Mutations in a nanobody designed against dihydroneopterin aldolase

The nanobody covered a surface of dihydroneopterin aldolase, from a Spirochaetaceae bacterium, where helices, a strand and loops meet. This surface combines nonpolar side chains and accessible backbone with a glutamate and several arginines. All structures were modelled, and each gain, loss or retention of binding was computed rather than measured.

Target sequence: MQRDGVQLVDVGFHGLAVSCVIGVRESERLSAQDVLLDLSVRYDAARAIASDSLEDAIDYTAAARWCAACLRRSRFRLLERACAALAEGLLDEFSAATEVRVTLRKPRALQEGDYAYASLHRVR

Starting nanobody: QVQLVESGGALVQPGGSLRLSCAASGFIDKDDILRWYRQAPGKEREWVAGMRESENLISYEDSVKGRFTISRDDARNTVYLQMNSLKPEDTAVYYCNVLGEDEYWGQGTQVTVSS

This is the structural model for those sequences.
Amino acid sequence: MQRDGVQLVDVGFHGLAVSCVIGVRESERLSAQDVLLDLSVRYDAARAIASDSLEDAIDYTAAARWCAACLRRSRFRLLERACAALAEGLLDEFSAATEVRVTLRKPRALQEGDYAYASLHRVR
Amino acid sequence: QVQLVESGGALVQPGGSLRLSCAASGFIDKDDILRWYRQAPGKEREWVAGMRESENLISYEDSVKGRFTISRDDARNTVYLQMNSLKPEDTAVYYCNVLGEDEYWGQGTQVTVSS
Repeated sequence: MQRDGVQLVDVGFHGLAVSCVIGVRESERLSAQDVLLDLSVRYDAARAIASDSLEDAIDYTAAARWCAACLRRSRFRLLERACAALAEGLLDEFSAATEVRVTLRKPRALQEGDYAYASLHRVR
Repeated sequence: QVQLVESGGALVQPGGSLRLSCAASGFIDKDDILRWYRQAPGKEREWVAGMRESENLISYEDSVKGRFTISRDDARNTVYLQMNSLKPEDTAVYYCNVLGEDEYWGQGTQVTVSS
């Protein structure tokens, strides 16, 4: 929903590779694997657009570091749980964010396919 | 930060036994994954054994099941690999590995199984 002075922008990244423990299989509980993270964060960027200053913006590099640390620390079993934790944490860590979309891909989850995935959209 | 130092590698005859030790210089959490890898000349490094105390998991590569045992001694802050019924194909440099939030490797210890 647009209002006077509001400029909604999505910022983020695609394909951030994070080596972490994730999965339910015994081999997955004892070894790291690469997951790929796509992130989209929506916020009112009117101030950032006017100032051209990072202080007024959501720093997607900081979000990437935060997500990677969360995945490496938490050792999730399910992709759905990982997506939920990332979305909740991003809204907490970046107070300006109003929506996040998180997609995690597991390239080695299917022998005959490219990847398994989960995707979650969270609104504040 | 964790530093790992392996010891116990030696020359043994087929059918013999060795116990490898991996002394850690830093705290190892119960949720950290403790692993042994090995690398034979001209081959890629391969996983041998792993354990994760917090989940009561211990697992082995198929070719070593029943012959090798991974364990830890919290009081000595040490990881062990007991290797029994050794075969020439077990000849390799053996590496200790700890995977927590960060990953740490030892420098390796040579095991040679030859008559």

Residues were numbered sequentially along each chain, not by an antibody scheme. In the starting model, CDR1 of the nanobody met target Val21, Leu30 and Arg75, CDR2 met Glu26, Arg29, Arg75 and Arg77, and CDR3 met Ala32 and Arg73. Each mutant was made from the best nanobody so far, called the template.

In mutant 1, isoleucine 58 to tyrosine, leucine 99 to tyrosine and aspartate 102 to glutamate were predicted to weaken binding greatly. In the template, Leu99 of CDR3 lay against target Ala32, Ile58 of CDR2 grazed target Glu26, and Asp102 had no lasting contact. The mutant could not be placed reliably on the target, so the cause remained unclear, and it was discarded.

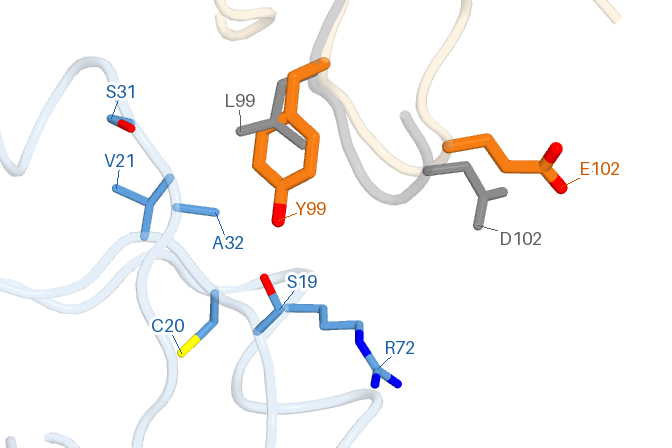
Leucine 99 to tyrosine and aspartate 102 to glutamate near target Val21, Ala32 and Arg72, with old side chains gray, new ones orange and target residues blue. Dashes in these pictures mark polar contacts in a single prediction; the description keeps to bonds found in a majority of the models.

Mutant 2 combined isoleucine 33 to leucine, glutamate 55 to aspartate and glutamate 101 to proline. Predicted binding was much weaker, and the template was kept. Ile33 of CDR1 had rested on target Val21 and Leu30, Glu55 of CDR2 had formed salt bridges with target Arg29 and Arg77, and Glu101 of CDR3 had leaned on target Arg73. No dependable complex emerged, but the different branching of leucine may have fitted the nonpolar patch poorly.

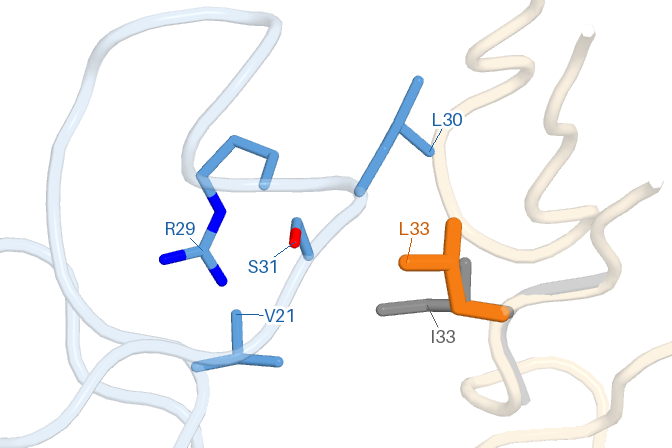
Isoleucine 33 to leucine, overlaid on the template's pose beside target Val21 and Leu30.

Aspartate 31 to leucine, glycine 50 to proline and serine 59 to leucine, in mutant 3, were predicted to impair binding severely and were dropped. Leucine could reproduce neither the salt bridge from Asp31 in CDR1 to target Arg75 nor the hydroxyl of Ser59, a CDR2 residue hydrogen-bonded to target Glu26. Proline may also have distorted CDR2 near target Leu30, although the mutant's placement was too uncertain to tell.

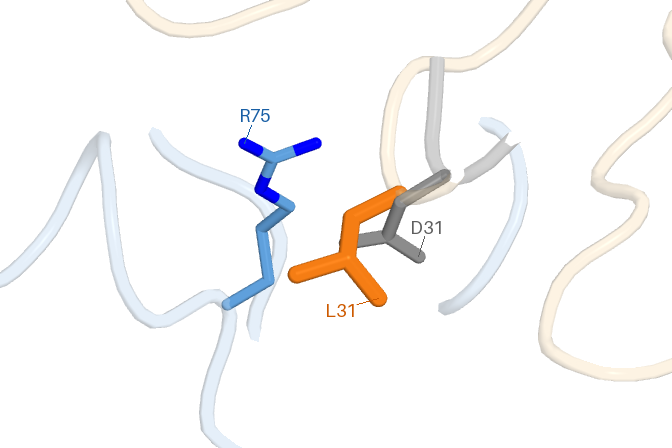
Aspartate 31 to leucine beside target Arg75.

Mutant 4 carried glycine 50 to valine, isoleucine 58 to histidine and glutamate 101 to aspartate. It was set aside with far weaker predicted binding and no well-defined orientation. Gly50 and Ile58 had only brushed target Leu30 and Glu26, so lost contacts there explained little. Valine might have crowded the space left by glycine, or the shorter aspartate might have fallen short of target Arg73.

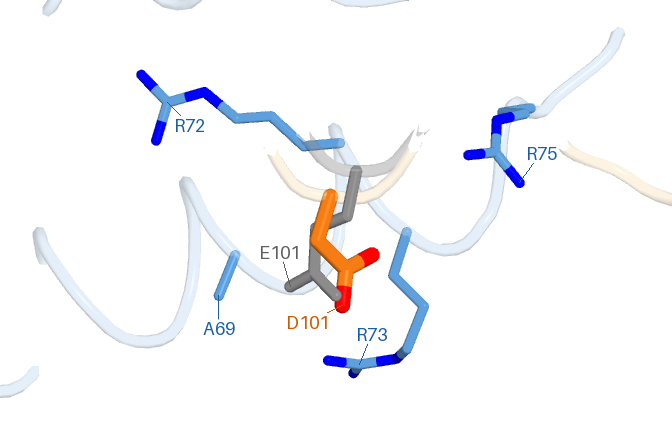
Glutamate 101 to aspartate near target Arg72, Arg73 and Arg75.

With aspartate 31 to proline, isoleucine 33 to glutamate and aspartate 102 to arginine, mutant 5 was predicted to bind much more weakly, and the template stood. Its contacts could not be assigned. Proline removed the charge that had paired with target Arg75, and glutamate probably suited target Val21 and Leu30 badly, since burying a carboxylate against hydrocarbon is costly.

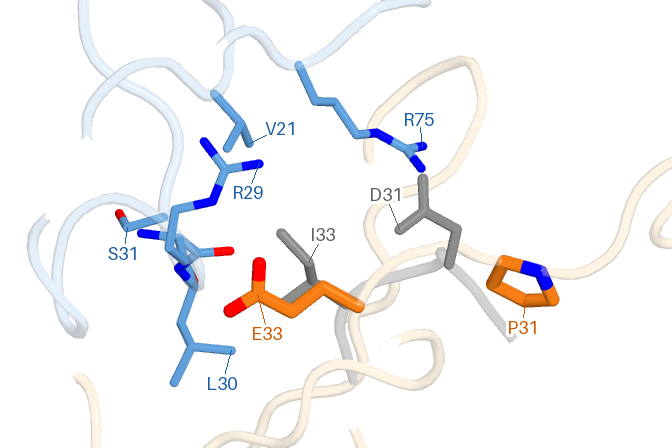
Isoleucine 33 to glutamate and aspartate 31 to proline, overlaid on the template's pose near target Val21, Leu30 and Arg75.

Mutant 6 introduced methionine 51 to glutamine, serine 59 to tyrosine and glutamate 101 to methionine. Predicted binding was weaker, and the mutations were not retained. Met51 had been marginal at target Leu30, whereas Ser59 had bonded to target Glu26 and Glu101 had lain along target Arg73. A bulky ring may have been unable to mimic serine, but no trustworthy model showed this.

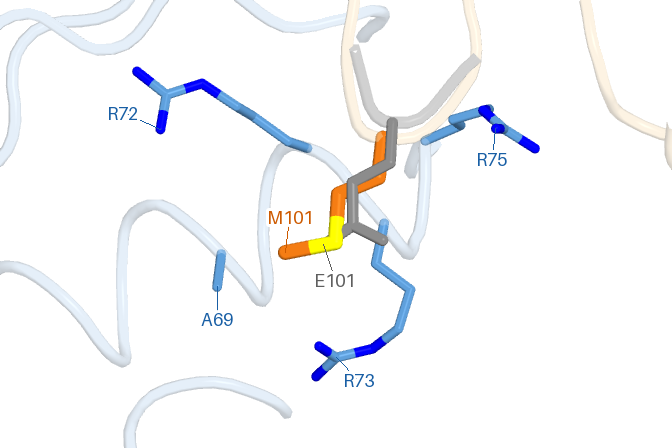
Glutamate 101 to methionine near target Arg72, Arg73 and Arg75.

In mutant 7, aspartate 31 to tyrosine, serine 59 to arginine and leucine 99 to valine were predicted to weaken binding sharply, leaving the template unchanged. Tyrosine gave up the salt bridge to target Arg75, and valine offered less reach toward target Ala32. Arginine could in principle have paired with target Glu26, but the modelling settled on no clear arrangement.

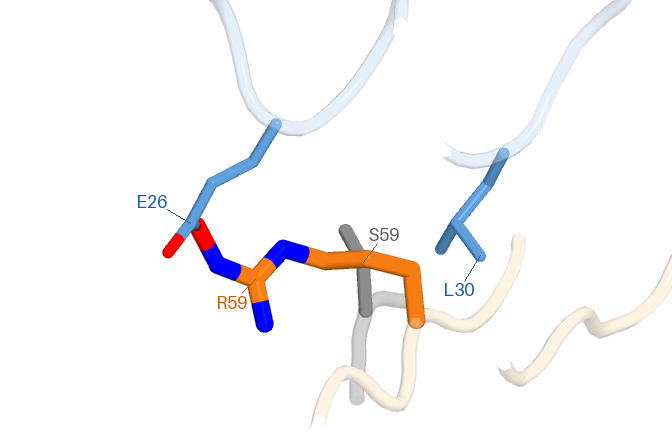
Serine 59 to arginine beside target Glu26 and Leu30.

Mutant 8 combined arginine 35 to threonine, arginine 52 to serine and leucine 99 to tyrosine. Predicted binding was much stronger, and this mutant became the template. Where leucine had met only target Ala32, Tyr99 lay against Cys20, Val21, Ala32, Arg72 and Arg75 and hydrogen-bonded to the backbone of Val21 and Arg72. Thr35 in CDR1 and Ser52 in CDR2 gave up the arginines' bonds to the target backbone at Leu30 and Arg29, but removing Arg52 probably relieved repulsion from target Arg29 and Arg75.

Elsewhere, framework Trp47 settled on target Leu30 and bonded to its backbone, and Ile33 reached target Arg75. Asp31 lost its packing and Asp32 its salt bridge with that arginine, and Leu57 left target Arg29. No single mutation could be credited, particularly as Tyr99 had also been present in mutant 1.

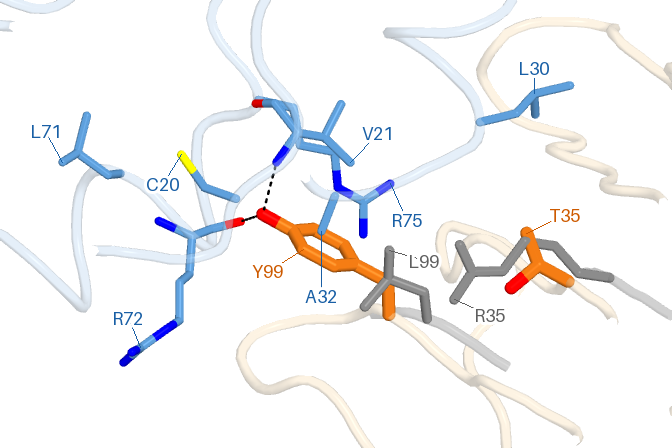
Leucine 99 to tyrosine and arginine 35 to threonine among target Cys20, Val21, Leu30, Ala32, Arg72 and Arg75.

Aspartate 32 to serine, glutamate 55 to aspartate and glutamate 101 to proline left the predicted binding of mutant 9 about the same, so mutant 8 remained the template. Asp55 preserved the salt bridges to target Arg29 and Arg77, while binder positions 32 and 101 only skimmed the target before and after. A hydrogen bond from Glu103 to target Ser19 disappeared without evident cost. Mutant 2 had shared the mutations at 55 and 101, which cast suspicion on its Leu33, although the templates differed.

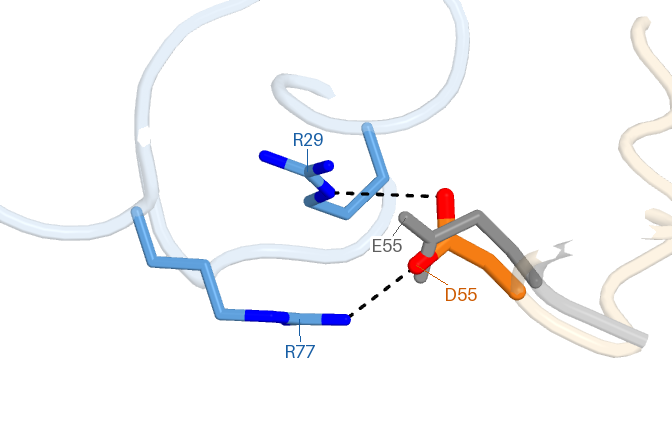
Glutamate 55 to aspartate beside target Arg29 and Arg77.

Mutant 10 carried glycine 50 to arginine, serine 52 to arginine and serine 54 to leucine. These were predicted to impair binding greatly and were discarded. The small CDR2 residues had made only glancing contact with target Leu30 or Arg75. No reliable complex was obtained, but added bulk and positive charge near target Arg29 and Arg75 were plausible causes.

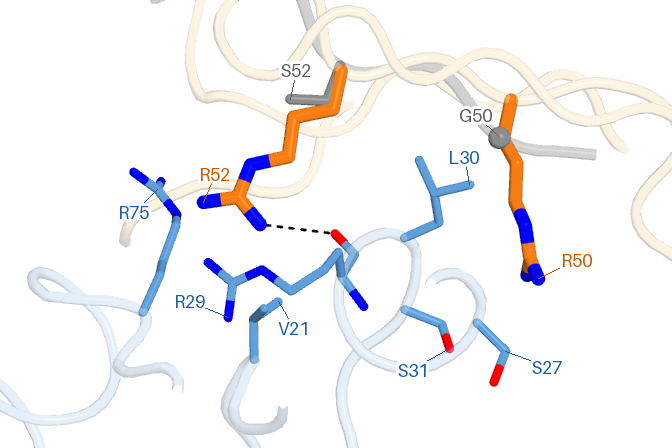
Serine 52 to arginine and glycine 50 to arginine near target Arg29, Leu30 and Arg75.

For mutant 11, with glutamate 55 to glutamine, serine 59 to isoleucine and tyrosine 99 to phenylalanine, predicted binding was far weaker, and the template was kept. The mutations removed the charge facing target Arg29 and Arg77, the hydroxyl facing Glu26, and the hydroxyl near the backbone of Val21 and Arg72. These combined polar losses may explain why the mutant found no definite position.

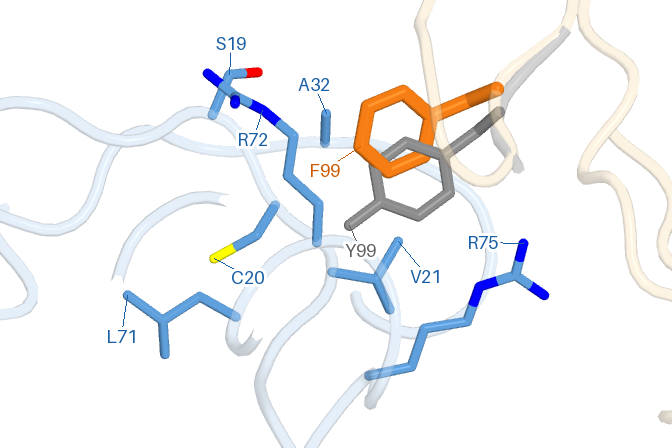
Tyrosine 99 to phenylalanine among target Cys20, Val21, Ala32 and Arg72.

Mutant 12 introduced aspartate 31 to glutamate, leucine 57 to asparagine and tyrosine 99 to arginine. It was predicted to bind much more weakly and was not kept. In the template, the backbone of Asp31 had bonded to target Arg75, Leu57 of CDR2 had covered target Glu26 and Leu30, and Tyr99 had filled the site around target Val21. Losing both the leucine and the ring probably reduced nonpolar contact, though the new geometry was unresolved.

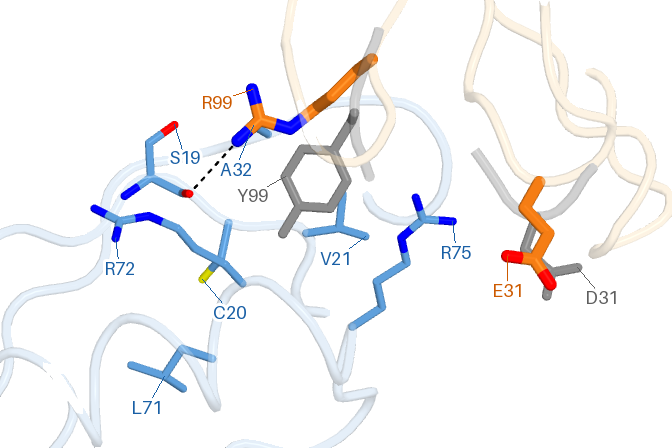
Tyrosine 99 to arginine and aspartate 31 to glutamate near target Val21, Arg72 and Arg75.

Glycine 50 to isoleucine, glutamate 55 to aspartate and tyrosine 99 to tryptophan, in mutant 13, were predicted to weaken binding severely, and the template stood. Asp55 had been tolerated in mutant 9. Crowding by Ile50 near target Leu30, or loss of the tyrosine's bonds to target Val21 and Arg72, therefore seemed likelier, but there was no credible pose to examine.

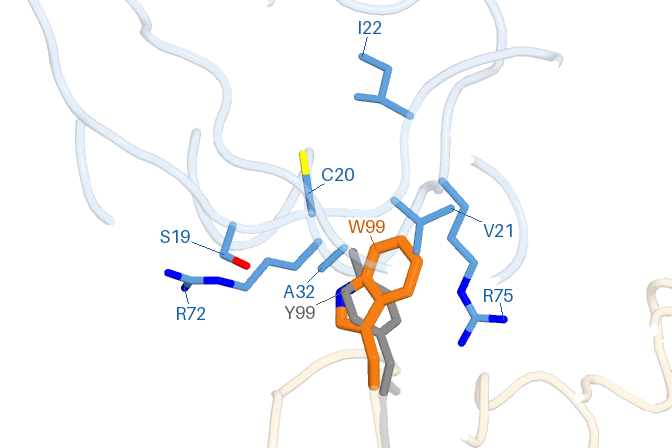
Tyrosine 99 to tryptophan, overlaid on the template's pose among target Val21, Ala32, Arg72 and Arg75.

Mutant 14 combined serine 52 to asparagine, tyrosine 99 to arginine and glycine 100 to arginine. Predicted binding was essentially unchanged, and the template was retained. Arg99 exchanged the tyrosine's contacts for a backbone hydrogen bond to target Arg75, while Asn52 and Arg100 stayed peripheral. Leu57 gained contact with target Arg29 and Glu101 with target Arg73, and Glu103 lost its bond to target Ser19. The gains may have offset the losses, so tyrosine was not indispensable in every setting.

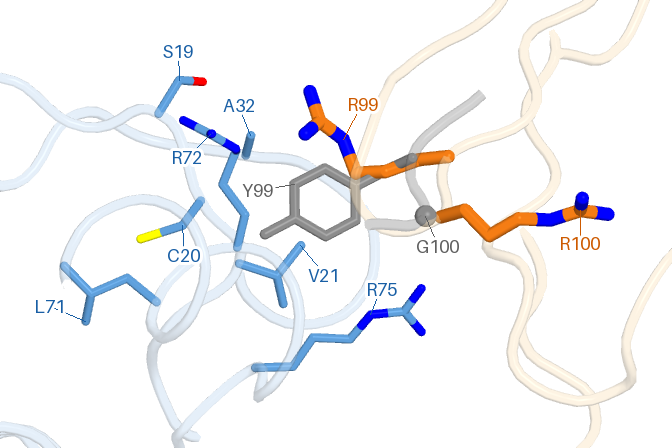
Tyrosine 99 to arginine and glycine 100 to arginine near target Val21, Arg72 and Arg75.

In mutant 15, aspartate 31 to serine, tyrosine 99 to phenylalanine and glutamate 103 to asparagine were predicted to impair binding and were dropped. Ser31 kept the backbone bond to target Arg75. Phe99 still sat against target Cys20, Val21 and Ala32 but made no hydrogen bonds and no longer engaged Arg72 or Arg75, and Asn103 lost the bond to target Ser19. Because mutants 9 and 14 had tolerated that loss at Ser19, the missing tyrosine hydroxyl was the more likely cause.

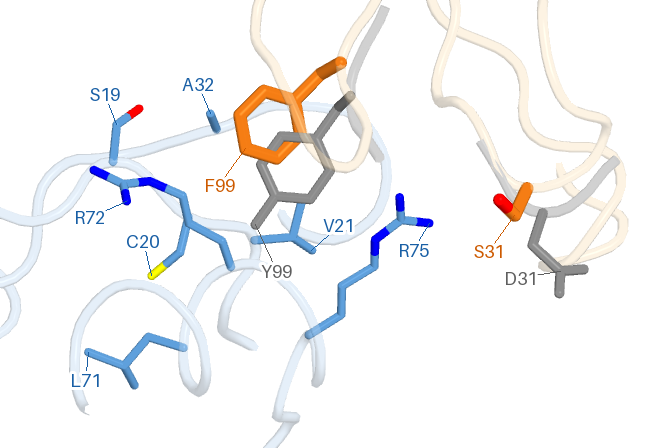
Tyrosine 99 to phenylalanine and aspartate 31 to serine near target Cys20, Val21, Ala32 and Arg75.

Mutant 16 carried serine 52 to glutamine, glycine 100 to isoleucine and aspartate 102 to glutamate. These were predicted to strengthen binding, and the mutant became the template. The backbone of Ile100 bonded to target Arg75, which glycine had only grazed, whereas Gln52 and Glu102 made little contact. Glu101 came to rest on target Arg73 and Glu103 on target Ala32, while Glu55 lost its hold on target Arg29 and Arg77. Replacing flexible glycine with a branched residue may have steadied CDR3, although that mutation was not tested alone.

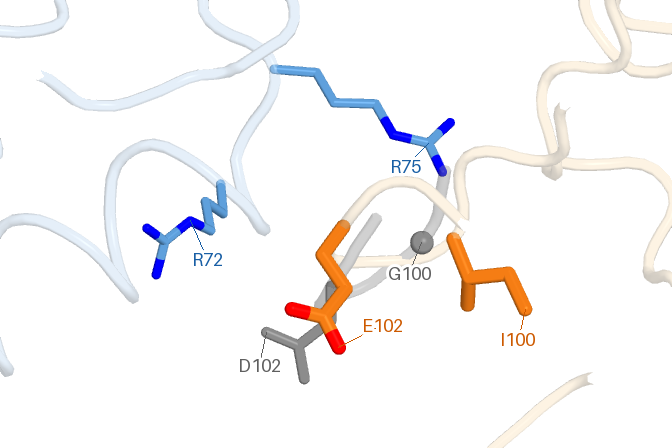
Glycine 100 to isoleucine and aspartate 102 to glutamate beside target Arg72 and Arg75.

With methionine 51 to isoleucine, leucine 57 to glutamine and tyrosine 99 to tryptophan, mutant 17 had much weaker predicted binding and was discarded. Trp99 made broad contact with target Ser19, Cys20, Val21, Ala32 and Arg72 but lacked the tyrosine's bonds to the backbone. Gln57 kept target Leu30 but lost Glu26 and Arg29, and Ile51 remained marginal. Ile100 lost its bond to target Arg75 and Glu103 left target Ala32, suggesting that the larger ring shifted CDR3. The return of the Glu55 salt bridges did not compensate.

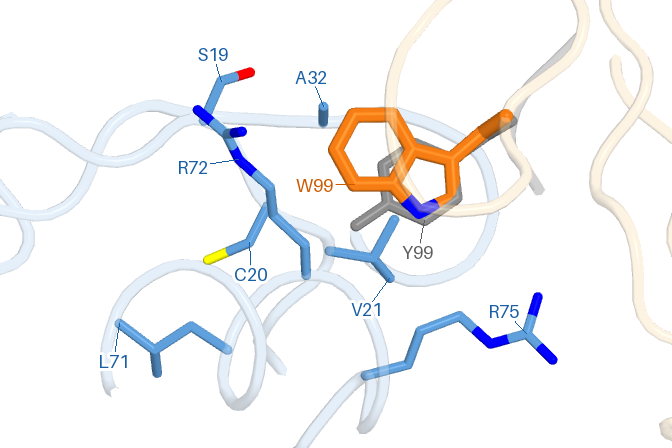
Tyrosine 99 to tryptophan among target Ser19, Cys20, Val21, Ala32 and Arg72.

The best design was mutant 16, whose predicted binding was far stronger than that of the starting nanobody and whose interface was modelled with confidence. It carried Thr35, Ser52's replacement Gln52, Tyr99, Ile100 and Glu102, accumulated through mutants 8 and 16.

Final nanobody: QVQLVESGGALVQPGGSLRLSCAASGFIDKDDILTWYRQAPGKEREWVAGMQESENLISYEDSVKGRFTISRDDARNTVYLQMNSLKPEDTAVYYCNVYIEEEYWGQGTQVTVSS

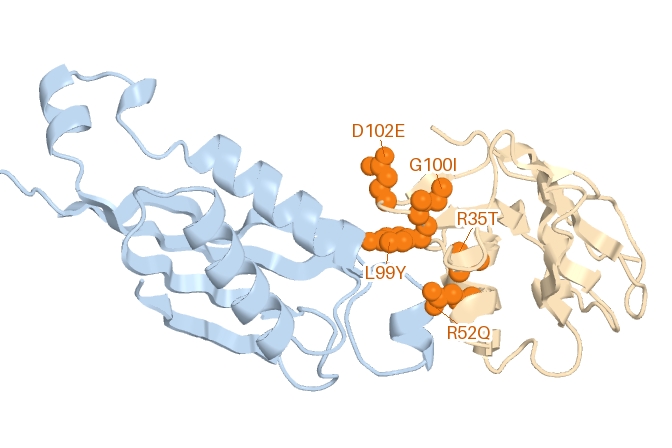
The whole final complex, with the target pale blue, the nanobody pale orange and side chains that differ from the start as orange spheres.

Overall, the predictions favored a binder that covered the target's nonpolar residues and hydrogen-bonded to the nearby backbone. Tyrosine at binder position 99 did both, around target Cys20, Val21, Ala32 and Arg72. Nonpolar Ile33, Trp47 and Leu57 gathered around target Leu30, and a small hydroxyl side chain at 59 met target Glu26. The binder backbone at 31 and 100 held target Arg75, while Glu101 and Glu103 lay against target Arg73 and Ala32. A neutral polar residue suited position 52, and the salt bridges from 32 and 55 appeared dispensable.

The predictions disfavored arginine in CDR2 near the target's arginines, anything larger than glycine at 50, bulky residues at 59, polar amides at 57, replacement of Ile33, and phenylalanine or tryptophan at 99. Because every mutant carried several mutations, each of these preferences was an inference from combinations.